# Designing a minibinder against an Lrp/AsnC family regulator

The target is an Lrp/AsnC family transcriptional regulator from Gammaproteobacteria.

Target sequence: MTSDEQPVALDRLDRRILEELQLDGRLSNQALAERVGLSPSPCLRRVRALEQANVITGYRALVDARKLGYRLMALLHISMDRHTPERFANFEAKVAALPEVQECLMTTGQEVDYQLKITVEDMDDYQRLLLEHITPIKGVSGVHSNFVLRQVFGDRGAPVSQIHRLRSSGPGRRS

Starting binder sequence: GHRYQRVLADEGEFEREFARLIARLKEIVAENGGDTRRKYEDILANIQTANVRIAAYYAYLREEELEEERRNQ

Predicted starting complex, target first:
Amino acid sequence: MTSDEQPVALDRLDRRILEELQLDGRLSNQALAERVGLSPSPCLRRVRALEQANVITGYRALVDARKLGYRLMALLHISMDRHTPERFANFEAKVAALPEVQECLMTTGQEVDYQLKITVEDMDDYQRLLLEHITPIKGVSGVHSNFVLRQVFGDRGAPVSQIHRLRSSGPGRRS
Amino acid sequence: GHRYQRVLADEGEFEREFARLIARLKEIVAENGGDTRRKYEDILANIQTANVRIAAYYAYLREEELEEERRNQ
């Protein structure tokens, strides 16, 4: 039995650590400890435990694609002609190979099976991607493009402030 | 400078690029029948709707810029 699918037992200080690191993943351990009210050693142990439990799955720089010349973002809604494992596996493998596809989500909904998030340089690049790489995928019966006019805000991470399942950390012993 | 965030190229370049995509989709529709034709007719209709919505957004941005210029004079 693995614990990967069960909720990790977190306390209030673990939540505070996650909140701070989602805002600034480059915080030094000392700065993080100060912000959450811990000394550096127990703070580091908690961070390492969260990493080992895959609660913290990684760190990465956030990049402004527009400053790299990516001037177009679109959300594509994909409909499949059949709902079979073979159709799904083939579609997912094909889109995974496309670097312009930033996200691929299988969703519930009437007549829509996938949503893709796509970033490209311009509409001509979008046309090539759409007509040469996406619409020809076996089983694709429909593609609706929703072009992003303005990104109001981006990925803000998991809503850790809303965690309702916390264990008591208590003022007692360290663990 | 602009006070809004642009996602797309300037309006003229965007219009030319969209026209090319629409033209290509119309060719594909004309070359096919059956399920393939219906698929690309639906894609074409969606792209035409998106074009209209984007043009409206650019018109909104132009009015915002003109209003800002009036306030600065």

All structures here are computed, so every effect on binding is a prediction rather than a measurement.

## Contacts from both helices

Problem 1. Binder E17, on helix 1, hydrogen-bonds to the backbone of target M123 and lies near the like-charged D122 and D124. What does E17W do?

Solution. Predicted binding is about the same, so E17 stays. W17 rests against target R71, D122 and M123 without the hydrogen bond. Losing that bond may cancel the benefit of removing the charge.

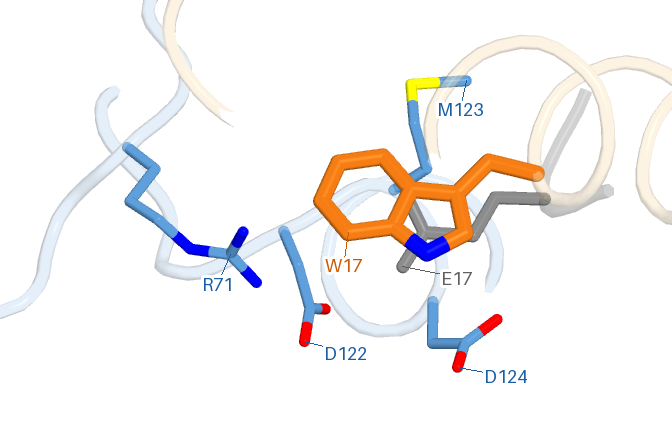
E17W beside target R71 and D122 to D124, with the old side chain gray, the new one orange and target residues blue. In every panel, a dashed line is a polar contact in that particular model; only those that persist from model to model count as bonds in the text.

Problem 2. Binder V7 touches target L72, V148 and L149. On helix 2, K39 hydrogen-bonds to the backbone of target T135 and V140 and touches S141. How does V7I/K39F fare?

Solution. This candidate is predicted to bind more tightly and becomes the best design so far. I7 has no lasting target contact, while F39 lies across T135 and V140 to V143. The ring's broad coverage may explain the gain, though neither mutation is tested alone.

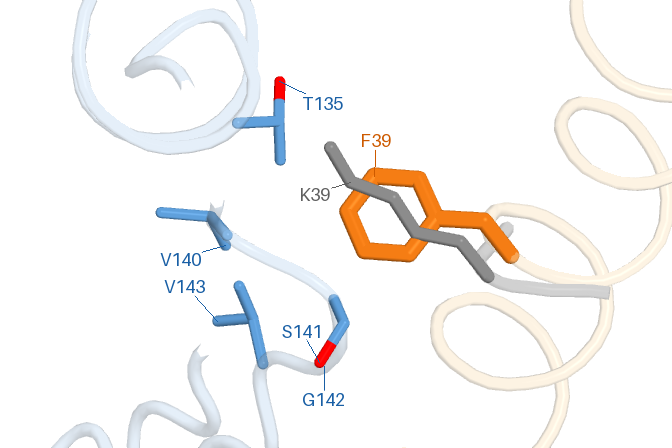
K39F with target T135 and V140 to V143.

Problem 3. Binder E17 now also forms a salt bridge with target R71, and binder I47, on helix 2, rests on target F147. What follows from E17R/I47T?

Solution. The pair is expected to hurt badly and is dropped. No reliable bound arrangement emerges. Arginine might repel target R71, or threonine might cover F147 poorly, but the effects cannot be separated.

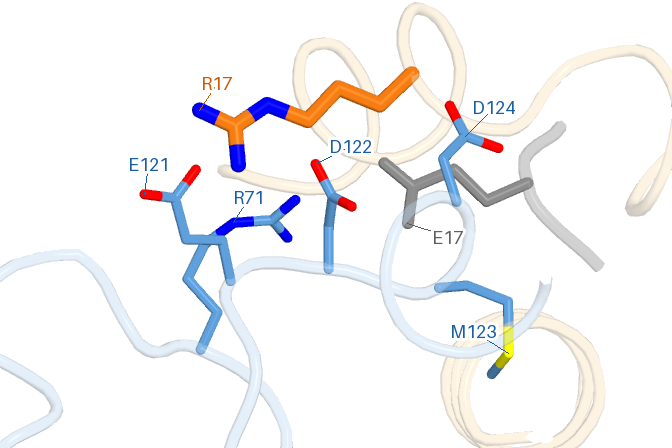
E17R, overlaid on the earlier design's pose, with target R71 and E121 to D124.

## Helix 2 along the target strand

Problem 4. Binder N46 touches target H144 and hydrogen-bonds to the backbone of S145. What is the effect of N46T?

Solution. The candidate is predicted to bind more weakly, so N46 stays. T46 still touches H144 but loses the hydrogen bond, probably because its hydroxyl cannot reach as far as the amide.

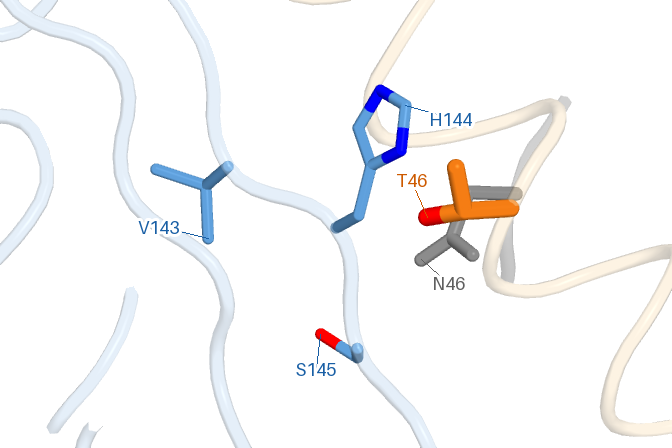
N46T with target V143, H144 and S145.

Problem 5. Binder I43 sits against target V143. How does I43F compare?

Solution. It is expected to hurt greatly, and I43 is retained. The binder can no longer be placed with confidence, which suggests that a rigid ring does not fit the space isoleucine occupies.

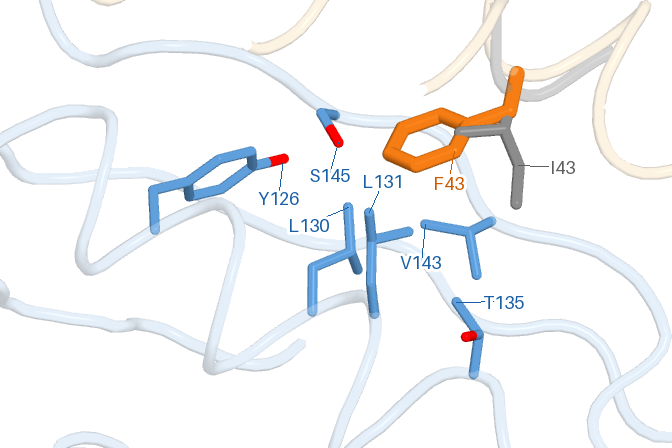
I43F among target Y126, L130, L131, T135, V143 and S145.

Problem 6. N46L puts a similarly sized, nonpolar side chain where the binder meets target H144 and the S145 backbone. What happens?

Solution. Much weaker binding is predicted, and N46 again stays. The model settles on no dependable complex. Leucine's side chain cannot hydrogen-bond, so both replacements point to a need for a polar group that reaches the strand's backbone.

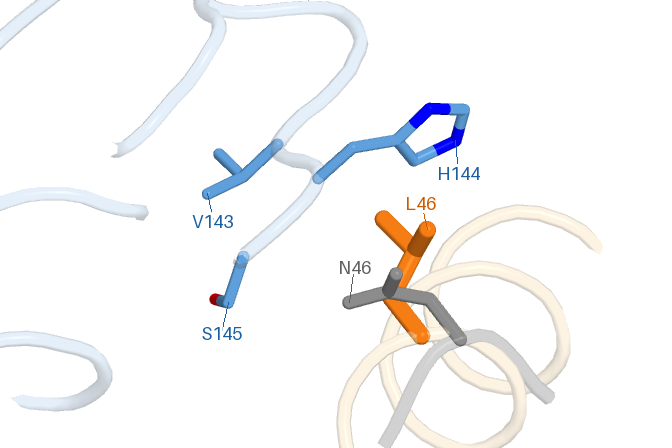
N46L, overlaid on the earlier design's pose, with target V143 to S145.

## Helix 1 around target D122 and M123

Problem 7. Binder E17 bridges to target R71 and bonds to the M123 backbone, close to D122 and D124. What does E17Q do?

Solution. The mutation is expected to help and is carried forward. Q17 gives up the salt bridge, keeps the backbone bond and adds a hydrogen bond to D122. The amide probably relieves repulsion while preserving the bonding that tryptophan loses.

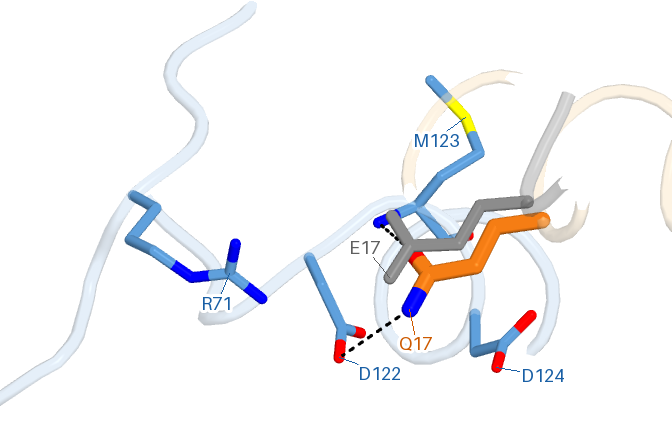
E17Q with target R71 and D122 to D124.

Problem 8. In the best design so far, E13 has no persistent target contact, and L21 touches target Q127 and bonds to it through its own backbone. How does E13K/L21F fare?

Solution. Tighter binding is predicted, and both mutations are kept. K13 forms a salt bridge with target D122, while F21 retains Q127 and also reaches M123 and L131. Charge pairing, fuller hydrophobic packing or both could be responsible.

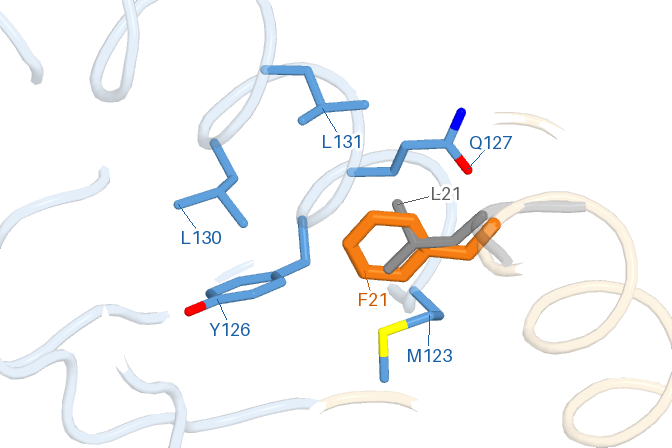
L21F with target M123, Y126, Q127, L130 and L131.

## The periphery and the M123 patch

Problem 9. Binder E65, late in helix 2, makes no regular contact with the target. What follows from E65A?

Solution. Predicted binding is essentially unchanged, and E65 remains. Alanine makes no contact either, as fits a position outside the interface.

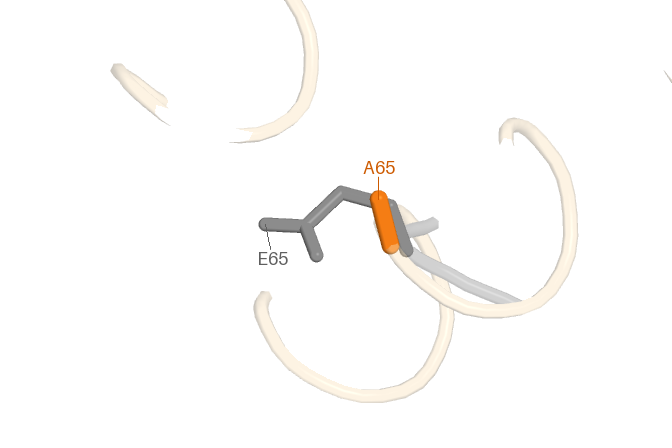
E65A, with no target residue near enough to draw.

Problem 10. On helix 1, binder F18 touches target M123, while F14 currently has no stable partner on the target. What does F14M/F18M do?

Solution. The pair is predicted to bind more tightly and gives the new best design so far. Both methionines meet M123, and binder Q17 gains a hydrogen bond to the backbone of target D124. Flexible side chains may let the helix settle better, though neither mutation can take the credit alone.

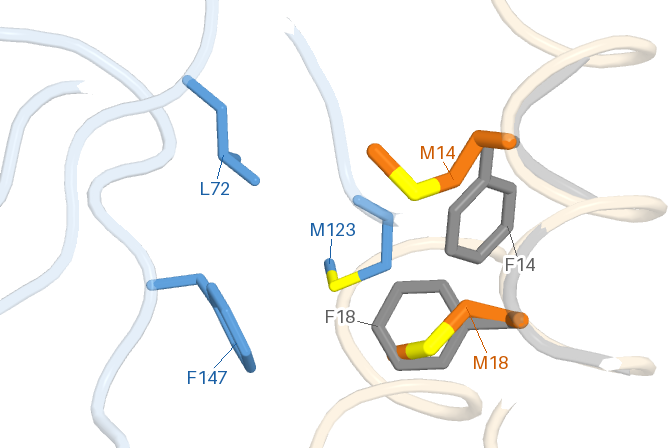
F14M/F18M with target L72, M123 and F147.

Problem 11. Binder D10 forms a salt bridge with target R71, and binder M14 touches target M123. How does D10F/M14F compare?

Solution. Together they are expected to hurt, so neither is kept. F10 and F14 touch the same partners, but the salt bridge disappears, as does the bond from binder Q17 to the target D124 backbone. Either loss might account for the decline.

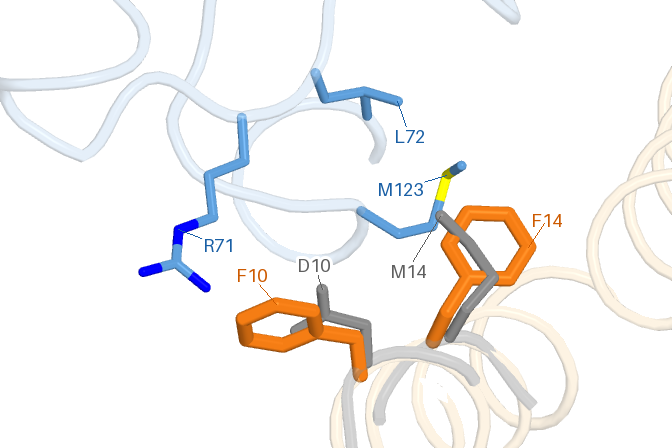
D10F/M14F with target R71, L72 and M123.

## Around target F147 and L149

Problem 12. Binder A50, on helix 2, lies against target F147. What is the effect of A50M?

Solution. Little change in binding is expected, and A50 stays. M50 also touches only F147, so its extra length seems to be tolerated without adding anything useful.

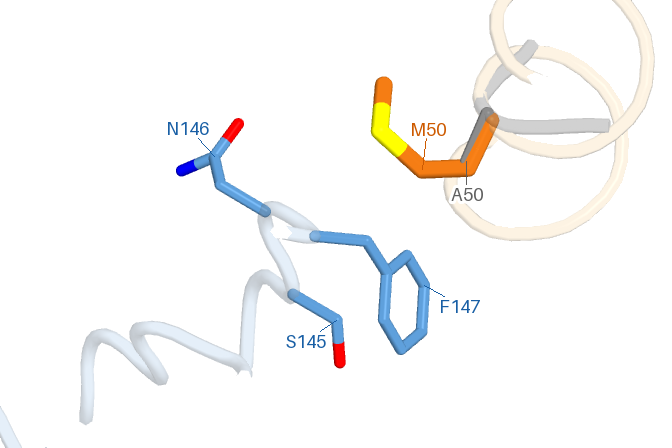
A50M with target S145, N146 and F147.

Problem 13. Binder I47 contacts target F147, and binder Y57, farther along helix 2, contacts target L149. What happens with I47Y/Y57I?

Solution. This candidate is predicted to bind far more weakly and is set aside. Its placement is too uncertain to assign contacts. Tyrosine may crowd position 47, or isoleucine may cover L149 less well.

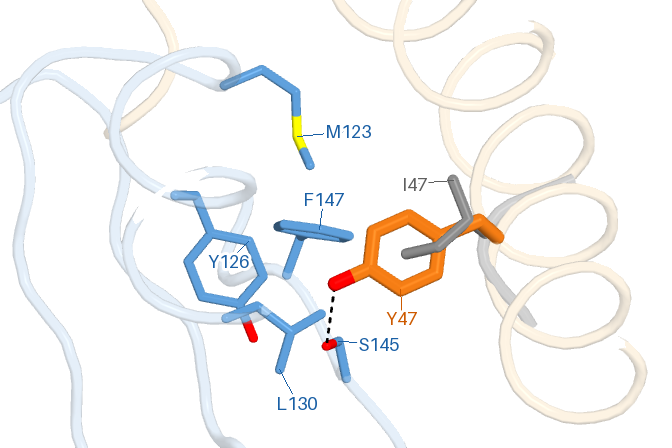
I47Y with target M123, Y126, L130, S145 and F147.

Problem 14. Binder L25, on helix 1, only grazes target L131, while I54, on helix 2, touches target F147. How does L25F/I54F fare?

Solution. The pair is expected to hurt severely and is dropped. F25 reaches target L130 and L131, and F54 meets F147 and L149. However, binder K13 loses its salt bridge to target D122, and Q17 its bond to the D124 backbone. The added bulk may shift helix 1 away from these polar partners.

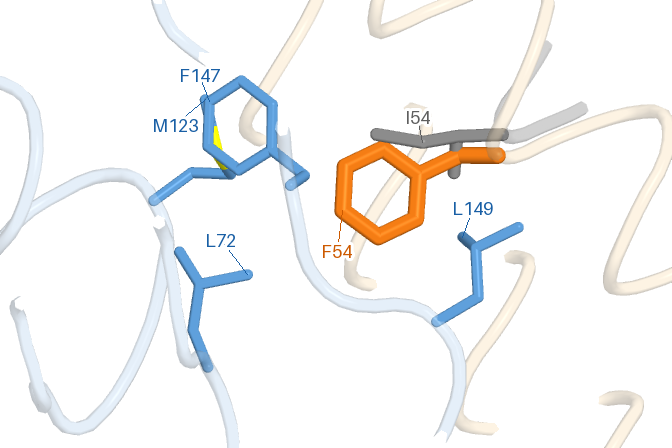
I54F with target L72, M123, F147 and L149.

## The target loops at R71 and V140

Problem 15. Binder D10 pairs with target R71. What does the longer acid in D10E do?

Solution. Predicted binding holds about level, and D10 remains. E10 has no consistent target contact, which suggests that this salt bridge is dispensable and that its loss alone does not explain the D10F/M14F result.

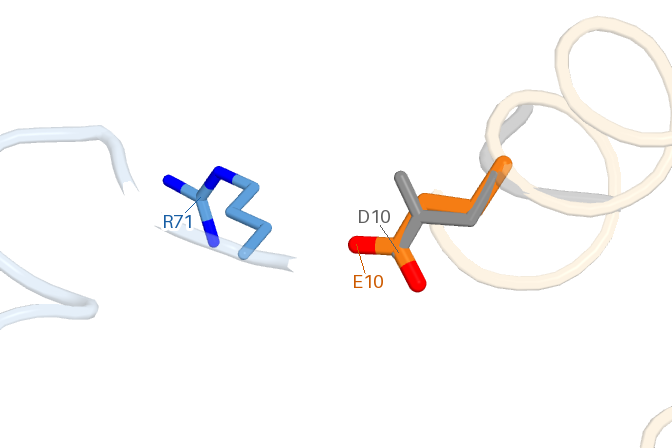
D10E with target R71.

Problem 16. Binder Y4, early in helix 1, has no lasting target contact, while F39 covers target T135 and V140 to V143. What follows from Y4F/F39M?

Solution. The candidate is predicted to bind about as tightly and is not adopted. F4 stays out of contact, M39 touches target V140 to G142, and binder F21 and I28 gain contacts with target L130 and L131, respectively. An aromatic ring therefore seems optional at position 39.

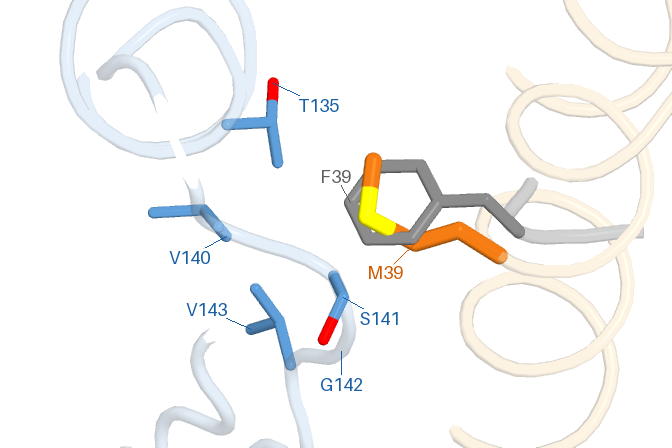
F39M with target T135 and V140 to V143.

## The whole interface

The best design overall carries V7I/E13K/F14M/E17Q/F18M/L21F/K39F. It is predicted to bind far more tightly than the start, with a confidently modeled interface.

Final binder sequence: GHRYQRILADEGKMERQMARFIARLKEIVAENGGDTRRFYEDILANIQTANVRIAAYYAYLREEELEEERRNQ

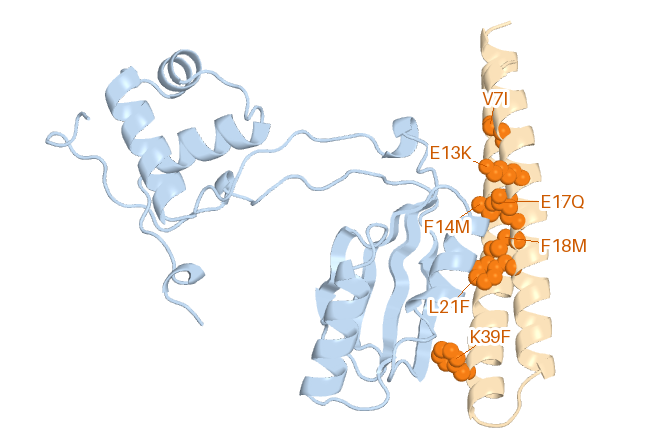
The final complex, with the target pale blue, the binder pale orange and side chains that differ from the start as orange spheres.

On helix 1, the predictions favor a neutral, hydrogen-bonding glutamine at position 17, facing the target's acidic D122 and D124 and flanked by the positive K13 and R20. Around target M123, they favor the binder's hydrophobic M14, M18 and F21, although these arrive in paired mutations.

On helix 2, they favor a sizable nonpolar side chain at position 39, isoleucine at 43 against target V143, and asparagine at 46 to bond with the target S145 backbone. Binder I47, A50, I54 and Y57 cover target F147 and L149, with room for methionine at 50.

The predictions argue against replacing the amide at 46 with threonine or leucine, and against a ring at 43. Less certainly, because the evidence comes from pairs, they also disfavor aromatic bulk at 25, 47 and 54, arginine at 17 and threonine at 47.